An arginine on a helix of prophage pi2 protein 49, from Clostridium, was where the two chains of the starting antibody Fv met on their target. Each chain offered it a glutamate, and a heavy-chain phenylalanine lay against it.

The target sequence, possibly one domain of the protein, was: MLNVSKSITVTGQSMINGSQVVAMTATISTDGNNNANIVKTIINQELYTSNKVAVREDMEKFEEEVFKIEDGFVGGTENEVK

The starting Fv was: VH: EVQLQQSGPELVQPGASVKISCKTSGYDFTSRSMHWVKQSHGKSLEWIGGISPKNGRTSYKQSFKDKATLTVDKSSSTAYMELNSLTSEDSAVYYCATYFWEYWGQGTLVTVSA VL: DILLTQSPAILSVSPGERVSFSCRASQSVKQNLHWFQQRINGSPRLLIEYSDESASGIPSRFSGSGSGTDFTLTINSVESEDIADYYCQQIVTRPPTFGSGTKLEIK

This is the structural model for those sequences.
Amino acid sequence: MLNVSKSITVTGQSMINGSQVVAMTATISTDGNNNANIVKTIINQELYTSNKVAVREDMEKFEEEVFKIEDGFVGGTENEVK
Amino acid sequence: EVQLQQSGPELVQPGASVKISCKTSGYDFTSRSMHWVKQSHGKSLEWIGGISPKNGRTSYKQSFKDKATLTVDKSSSTAYMELNSLTSEDSAVYYCATYFWEYWGQGTLVTVSA
Amino acid sequence: DILLTQSPAILSVSPGERVSFSCRASQSVKQNLHWFQQRINGSPRLLIEYSDESASGIPSRFSGSGSGTDFTLTINSVESEDIADYYCQQIVTRPPTFGSGTKLEIK
């Protein structure tokens, strides 16, 4: 029996003066069957430590975008995200 | 200096409801989601849910969906958690914490008397 | 849900000793694992974020390591103020989950 599942991959990064500081990847099920998987990787520890406020703001915004997309699939219908 | 100040201890009867407040200061309230954590006596920490103050969006652990209701009041920079239909299993310390888990409230003890 | 298993449940050491706390995840969390300290009657205090990044204001004797499923928190020279419970937390998948904790005692 063929079993099919669908997902959306969302990628993002936080940049300080053109340098990548944090890389972010999320996997979102379009079927509403799984919780979003969100991985954040600190690429540049020195810039992260000296720019925590700005970088953390980017990380929060990324997570918020991921959950907006996830909410659009809850209940098996695709709705406008508010 | 970021501060999360929670409301005081509650002693309540089974079947009652309680609303715990978490008043914040020292940061932009809408810049970070607020999370709530339960710690039962002698047990580890358990995530209840989170709320975005920006738009009121909530997320709950499945076991708390019918137990907890999270709200915010932007004008007072305060997050709230209401627990309904209390039983002895709801007796615990409840914490609020910001998204990056760096700032935590002092905890609110809820005791449900038999 | 991702299960975090901490061992041992209790660590008993002498002041000045090096101590290590273990956290094992039921599936890979990459480096998305935090460590917390909770003193008696206190709130959880973030020590280490993202496996090995020290939180603001944390003494240098605390360090973290690991990736994937196996993680270690180390105190390189234990002080009496370090008496506390220690928890790990994963933040890859909701619900975020915490380990069962390891209690640190001083002999």
């Amino acid at each position: 029996m063929l079993n099919v599942s669908k997902s959306i991959t969302v990628t993002g990064q936080s940049m300080i003066n053109g340098s990548q500081v944090v890389a972010m990847t999320a996997t979102i099920s379009t079927d509403g069957n799984n919780n979003a998987n969100i991985v954040k990787t600190i690429i540049n520890q020195e810039l992260y430590t000296s720019n925590k406020v700005a970088v953390r703001e980017d990380m929060e915004k990324f997570e918020e975008e991921v959950f907006k997309i996830e909410d659009g699939f809850v209940g098996g219908t695709e709705n406008e995200v508010k | 200096e970021v501060q999360l100040q929670q409301s005081g201890p509650e002693l309540v009867q089974p079947g009652a409801s309680v609303k715990i407040s978490c008043k914040t200061s020292g940061y932009d309230f809408t810049s970070r989601s607020m999370h709530w954590v339960k710690q039962s006596h002698g047990k580890s920490l358990e995530w209840i849910g989170g709320i975005s103050p920006k738009n009121g969006r909530t997320s709950y652990k499945q076991s708390f969906k019918d137990k907890a209701t999270l709200t915010v009041d932007k004008s007072s920079s305060t997050a709230y958690m209401e627990l309904n239909s209390l039983t002895s299993e709801d007796s615990a310390v409840y914490y609020c914490a910001t998204y990056f888990w760096e700032y935590w409230g002092q905890g609110t003890l809820v005791t449900v008397s038999a | 849900d991702i299960l975090l298993t901490q061992s041992p449940a209790i660590l008993s050491v002498s002041p000045g000793e090096r101590v290590s706390f273990s956290c094992r995840a039921s599936q890979s969390v990459k480096q998305n694992l935090h460590w917390f300290q909770q003193r008696i009657n206190g709130s959880p205090r973030l020590l280490i974020e993202y496996s090995d990044e020290s939180a603001s204001g944390i003494p240098s004797r605390f360090s973290g390591s690991g990736s994937g499923t196996d993680f270690t928190l180390t105190i390189n020279s234990v002080e009496s103020e370090d008496i506390a419970d220690y928890y790990c937390q994963q933040i890859v998948t909701r619900p975020p989950t915490f380990g069962s904790g390891t209690k640190l005692e001083i002999k």

All structures and changes in binding here were computed, not measured at the bench. Numbering runs sequentially along each chain. Binder residues are marked heavy-chain or light-chain, and unmarked ones, such as that arginine, Arg56, belong to the target. Each round mutated the template, the best design up to that point.

The first round tried light-chain T93S+R94K, which honestly looked like a wash in the prediction. Light-chain Ser93 hydrogen-bonded to Asn37, which the threonine had only grazed, and the lysine rested on Phe67 as the arginine had. Both swaps were conservative, and the starting design remained the template.

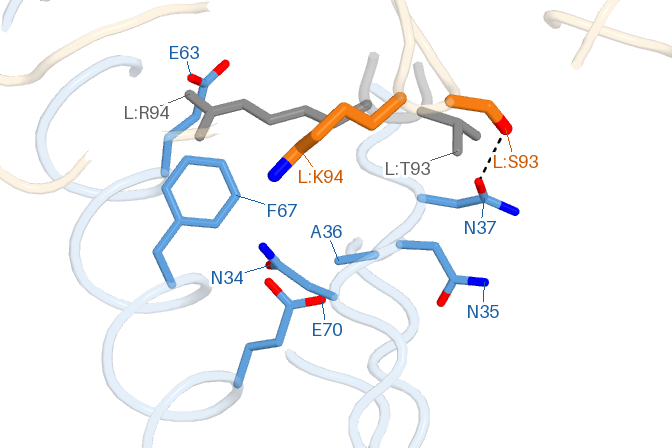
Light-chain T93S+R94K near target Asn37 and Phe67, with old side chains gray, new ones orange and target residues blue. In every panel, a dashed line is a polar contact in that particular model; some don't hold up in repeat predictions, and the text doesn't count them.

Relative to the template, heavy-chain K54R+N55I with light-chain A55E was predicted to bind better. Heavy-chain Arg54 kept the lysine's salt bridge to Glu64, and the isoleucine just reached Lys68. Light-chain Glu55 bridged both Lys52 and Arg56, where alanine had merely brushed Lys52. Another acid at this basic patch seemed the likeliest explanation, though it was not tested alone. All three mutations were carried forward.

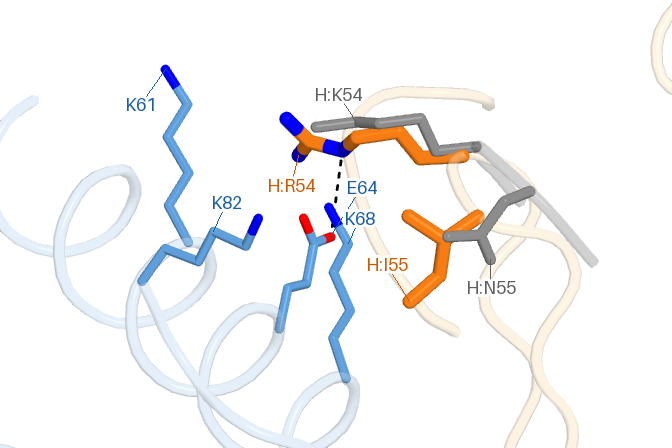
Heavy-chain K54R+N55I beside target Lys61, Glu64 and Lys68.

The model suggested that light-chain E49K+S56P+V92P left affinity far lower than before. Light-chain Glu49 had bonded to Tyr48, Lys52 and Arg56, light-chain Ser56 had skimmed Lys52, and light-chain Val92 had paired backbones with Ile38. The variant could not be placed reliably, so any cause was conjecture: lysine would face positive charges, and proline could disturb the backbone pairing. It was discarded.

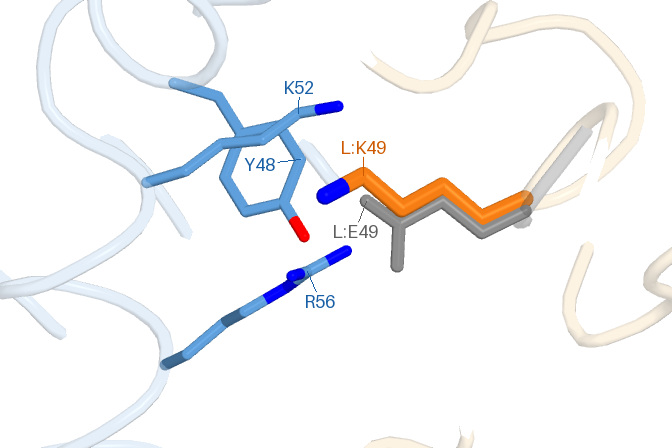
Light-chain E49K, laid onto the earlier pose, with target Tyr48, Lys52 and Arg56.

The variant with heavy-chain S31R+R57M and light-chain T93N was predicted to associate about as readily as the template. Heavy-chain Arg31 gained a salt bridge to Glu57 but sat near the like charge of Lys61. The methionine kept the old arginine's contact with Phe67 without its bridge to Asp71, and the asparagine eased away from Asn37. Gains and losses may have cancelled, and the template stood.

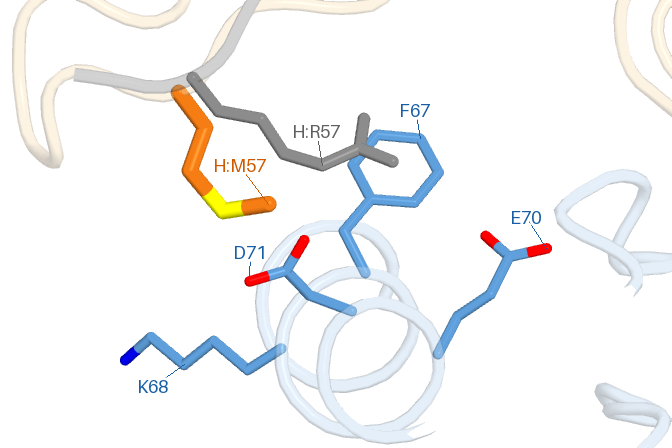
Heavy-chain R57M near target Phe67 and Asp71.

Heavy-chain R32F with light-chain I91V was expected to strengthen the complex. The arginine had hardly reached Glu60, whereas heavy-chain Phe32 lay against Arg56 and Glu57, plausibly a better neighbour for a target arginine than another positive charge. Light-chain position 91 only grazed Ile38 either way. Hydrogen bonds also appeared from heavy-chain Ser31 to Glu57 and from light-chain Thr93 to the Ala36 backbone. Both mutations joined the template.

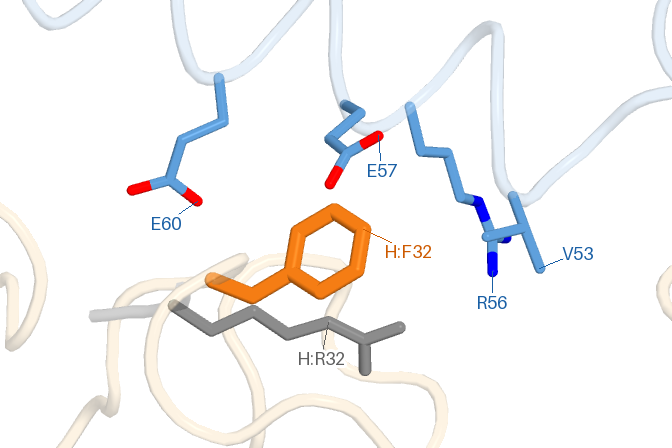
Heavy-chain R32F among target Val53, Arg56, Glu57 and Glu60.

Incorporating heavy-chain S31Y and light-chain R94G reduced predicted affinity. The tyrosine still touched Glu57 but lacked the serine's hydrogen bond. Light-chain Arg94 had by now engaged Asn35, Phe67 and, through a salt bridge, Glu70, while glycine only brushed Ala36. Either loss could have mattered, and neither mutation was kept.

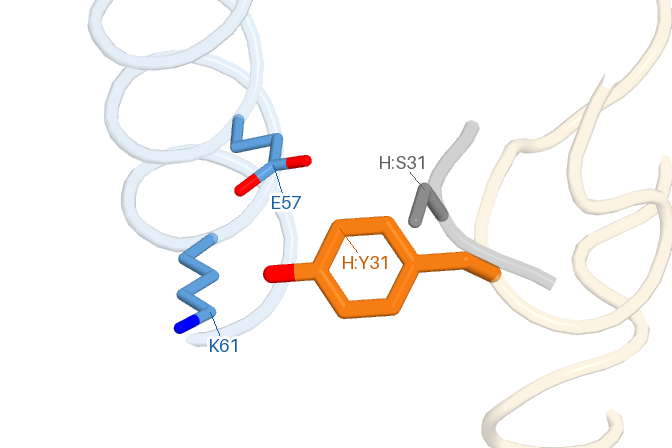
Heavy-chain S31Y with target Glu57 and Lys61.

Heavy-chain S33R+R54L with light-chain N32G looked like a step backward in the model. Heavy-chain Arg33 bridged Glu60, Glu63 and Glu64, where serine had bonded only to Glu60. However, the leucine gave up Lys61 and Glu64, and the glycine lost the asparagine's hold on Val39 and the Lys40 backbone. The new salt bridges apparently could not compensate, and the template stayed.

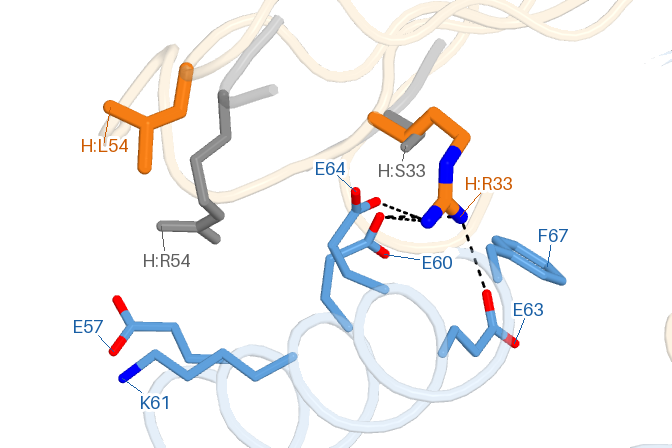
Heavy-chain S33R+R54L facing target Glu60, Lys61, Glu63 and Glu64.

Compared with the template, light-chain D52V+E53D+E55Y was predicted to bind worse. Valine lost the hydrogen bond to Gln45, the shorter aspartate no longer reached Ile42, Tyr48 or Thr49, and tyrosine dropped the bridges to Lys52 and Arg56. This loop seemed to need both reach and charge, and the set was rejected.

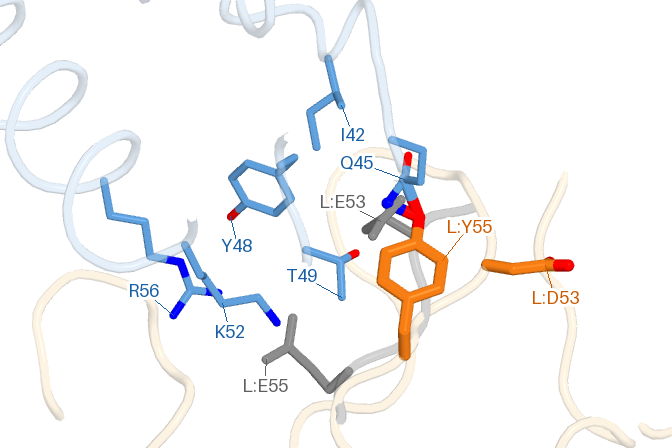
Light-chain E53D+E55Y near target Tyr48, Thr49, Lys52 and Arg56.

The model suggested that heavy-chain G56R+Y99K with light-chain N32G left affinity lower. Heavy-chain Tyr99 had lain along Glu60 and hydrogen-bonded to Glu63, while the lysine made only a backbone bond to Arg56. The new arginine lost the glycine's backbone bond to Asn79, and light-chain Gly32 again let go of Val39 and Lys40. These losses could not be separated, and nothing was retained.

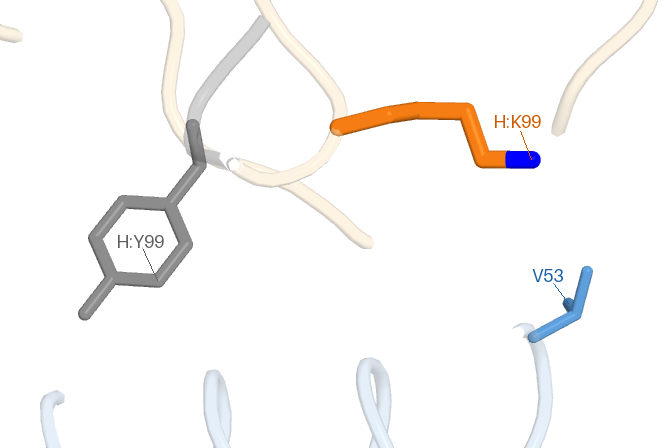
Heavy-chain Y99K near target Val53, with the old binder laid onto the new pose.

The heavy-chain G56D+Y99K+F100Y variant was computed to associate about as readily as the template. The Asn79 bond went again, as did the contacts of heavy-chain Tyr99. But heavy-chain Tyr100 kept the phenylalanine's place on Arg56 and Met59, added Lys40 and Glu60, and hydrogen-bonded to Glu63. One tyrosine may have stood in for the other. The template was unchanged.

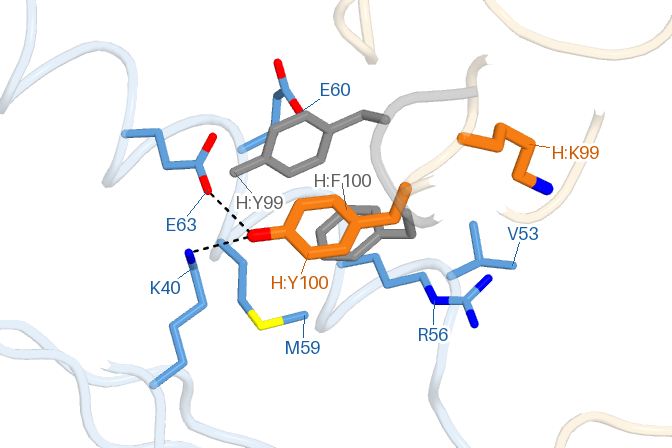
Heavy-chain Y99K+F100Y with target Arg56, Met59, Glu60 and Glu63.

Light-chain Y50K+S56H was expected to weaken the complex severely. Light-chain Tyr50 had covered Lys40, Ile42 and Met59, spanning strand and helix, and lysine kept only Ile42. The histidine, like the serine, scarcely met Lys52. Replacing a broad ring with a charge on a largely greasy surface was the likelier culprit, and the pair was dropped.

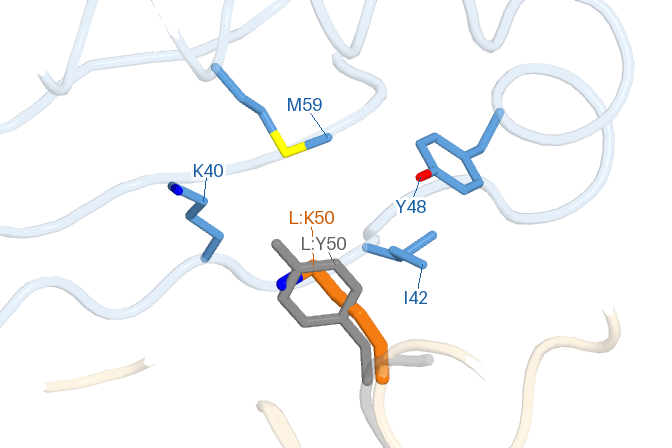
Light-chain Y50K beside target Lys40, Ile42 and Met59.

Introducing heavy-chain F32Q+R57I+T58N lowered modelled affinity. Glutamine lost the ring's contacts with Arg56 and Glu57, isoleucine left Phe67 and Asp71, and asparagine shed only faint contacts near the target's C-terminal end. The result fitted a useful role for heavy-chain Phe32 without isolating it, and the template held.

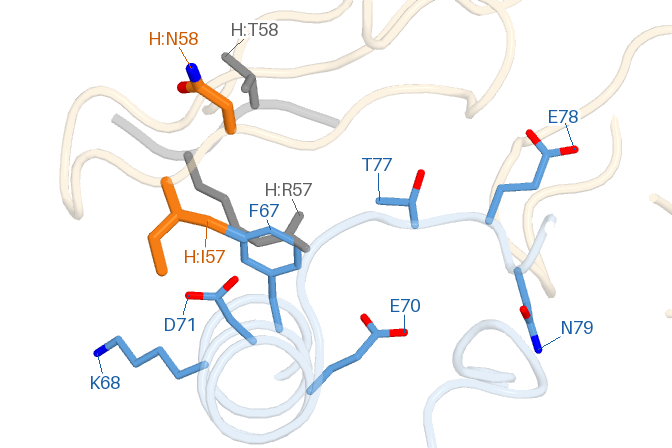
Heavy-chain R57I+T58N near target Phe67, Asp71 and Asn79.

Heavy-chain R57V with light-chain K30F looked like a wash in the calculation. Valine abandoned Phe67 and the salt bridge to Asp71, while phenylalanine sat on Val39 as lysine had. Unless that ring concealed a loss, heavy-chain Arg57 contributed less than its contacts implied. Neither mutation was adopted.

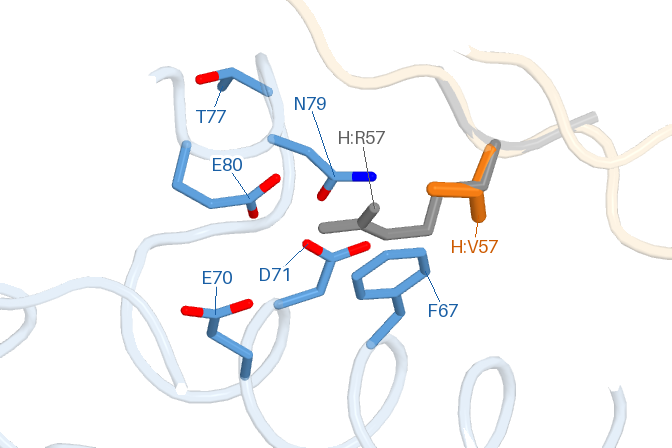
Heavy-chain R57V with target Phe67, Asp71 and Asn79.

Against the template, heavy-chain F32L+S52L+R54K was computed to bind worse. Heavy-chain Leu32 did not reproduce the ring's packing on Arg56 and Glu57, hinting that hydrophobicity alone was insufficient. Heavy-chain Leu52 touched Glu64 without the serine's hydrogen bond, and the lysine held neither Lys61 nor Glu64, although it had bridged Glu64 in the starting design. The variant was set aside.

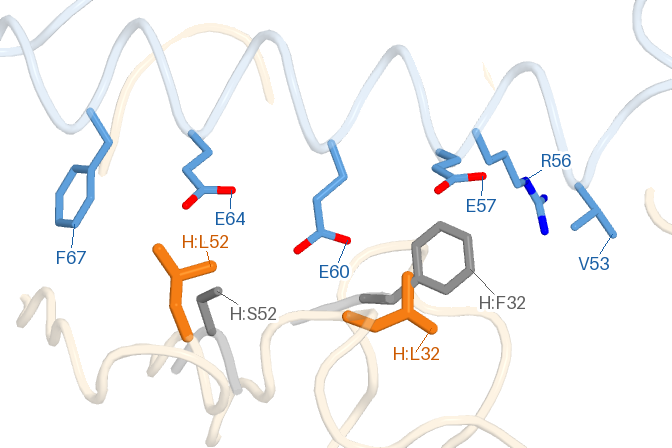
Heavy-chain F32L+S52L along target Arg56, Glu57, Glu60 and Glu64.

According to the model, heavy-chain F32R+R57K+Y99D left affinity lower than before. The restored heavy-chain Arg32 found no stable partner, and the lysine kept Asp71 but lost Phe67. Heavy-chain Asp99 gave up the bond to Glu63 and put a negative charge beside Glu60, a probable repulsion. The template remained.

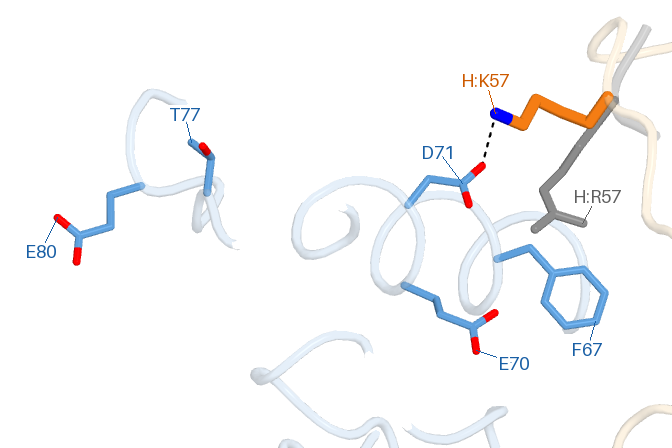
Heavy-chain R57K near target Phe67, Glu70 and Asp71.

The variant with heavy-chain R57Y and light-chain K30R+R94L was predicted to associate far less readily. Tyrosine and leucine both stayed on Phe67, and light-chain Arg30 stayed on Val39, but the salt bridges to Asp71 and Glu70 vanished together. Leaving both acids unpaired may have been costly, though the contacts did not fully explain so large a drop. None of it was kept.

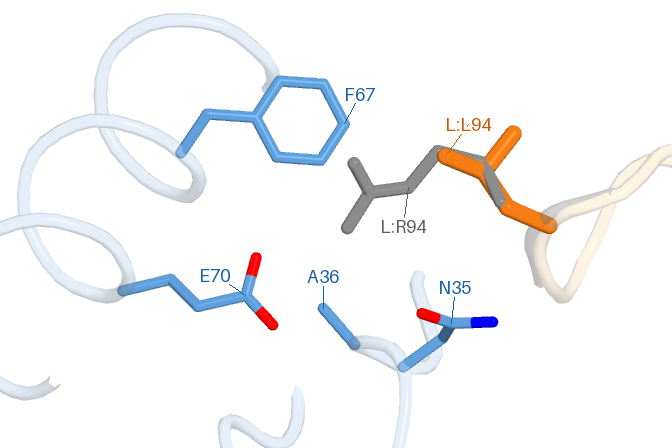
Light-chain R94L with target Asn35, Phe67 and Glu70.

Light-chain E49V+V91I+V92Y was expected to weaken the complex. The tyrosine preserved the backbone pairing with Ile38 and spread from Asn37 to Val39, while the isoleucine stayed marginal. Light-chain Val49, however, lost the glutamate's bonds to Tyr48, Lys52 and Arg56, and light-chain Tyr50 slipped off Met59. Those losses presumably outweighed the new packing, and the template stood.

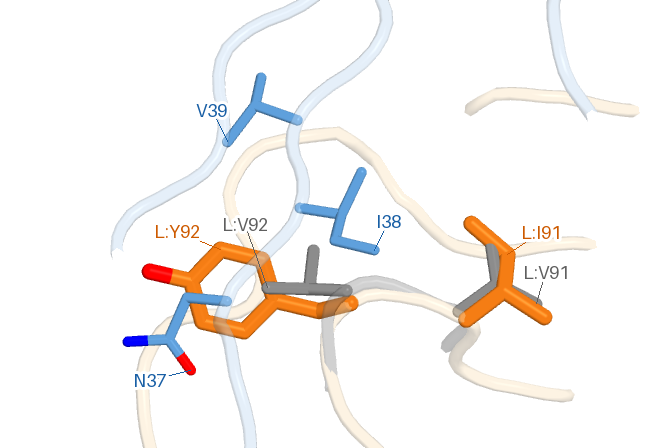
Light-chain V91I+V92Y along target Asn37, Ile38 and Val39.

Incorporating heavy-chain R57H and light-chain D52N+P96Y boosted predicted affinity. Histidine stayed on Phe67 without the bridge to Asp71, asparagine kept the hydrogen bond to Gln45, and tyrosine just reached Phe67, which proline had not. Heavy-chain Arg54 and heavy-chain Ile55 also settled against Glu64 and Lys68, respectively. A closer overall fit was plausible, but no single contact explained the gain. All three mutations were kept.

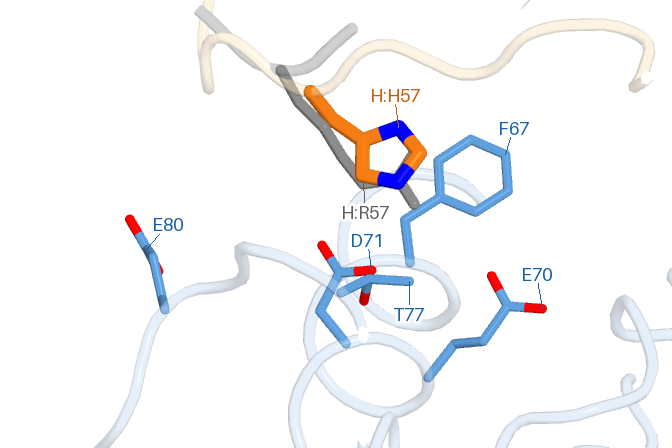
Heavy-chain R57H beside target Phe67, Glu70 and Asp71.

That variant was the best overall, with a confidently modelled interface and far better predicted binding than the start. It carried heavy-chain R32F+K54R+N55I+R57H and light-chain D52N+A55E+I91V+P96Y.

Its sequence was: VH: EVQLQQSGPELVQPGASVKISCKTSGYDFTSFSMHWVKQSHGKSLEWIGGISPRIGHTSYKQSFKDKATLTVDKSSSTAYMELNSLTSEDSAVYYCATYFWEYWGQGTLVTVSA VL: DILLTQSPAILSVSPGERVSFSCRASQSVKQNLHWFQQRINGSPRLLIEYSNESESGIPSRFSGSGSGTDFTLTINSVESEDIADYYCQQVVTRPYTFGSGTKLEIK

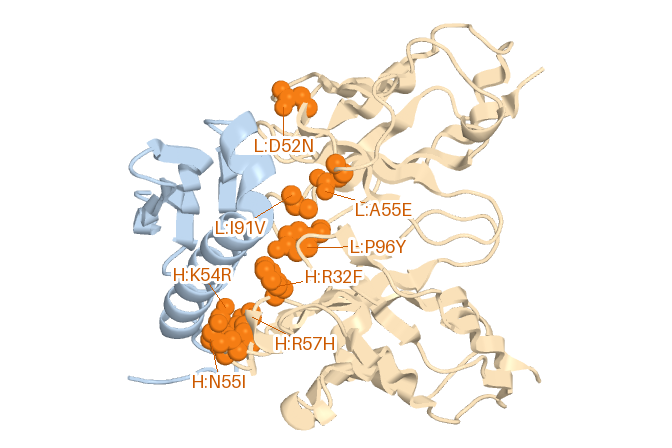
The whole final complex, with the target pale blue, the binder pale orange and side chains that differ from the start as orange spheres.

Although the mutations always came in groups, the predictions favored a binder that matched the target's charges patch by patch. Basic Lys52 and Arg56 were best met by glutamates at light-chain 49 and 55, alongside the unvaried heavy-chain Glu102. Acidic Glu64 and Glu70 suited arginines at heavy-chain 54 and light-chain 94. Aromatic rings were favored at heavy-chain 32 and 100, against Arg56, and at light-chain 50, over Ile42 and Met59. Light-chain Asn32 and light-chain Val92 held the target strand by its backbone, while a long light-chain Glu53 reached Thr49. Heavy-chain 57 and light-chain 52 did not need a charge.

The predictions disfavored designs that stripped acids from the basic patch, put like charge beside Arg56 or Glu60, gave up the rings at heavy-chain 32 or light-chain 50, or cut light-chain 32 or 94 back to glycine. Extra contacts elsewhere did not make up for those losses.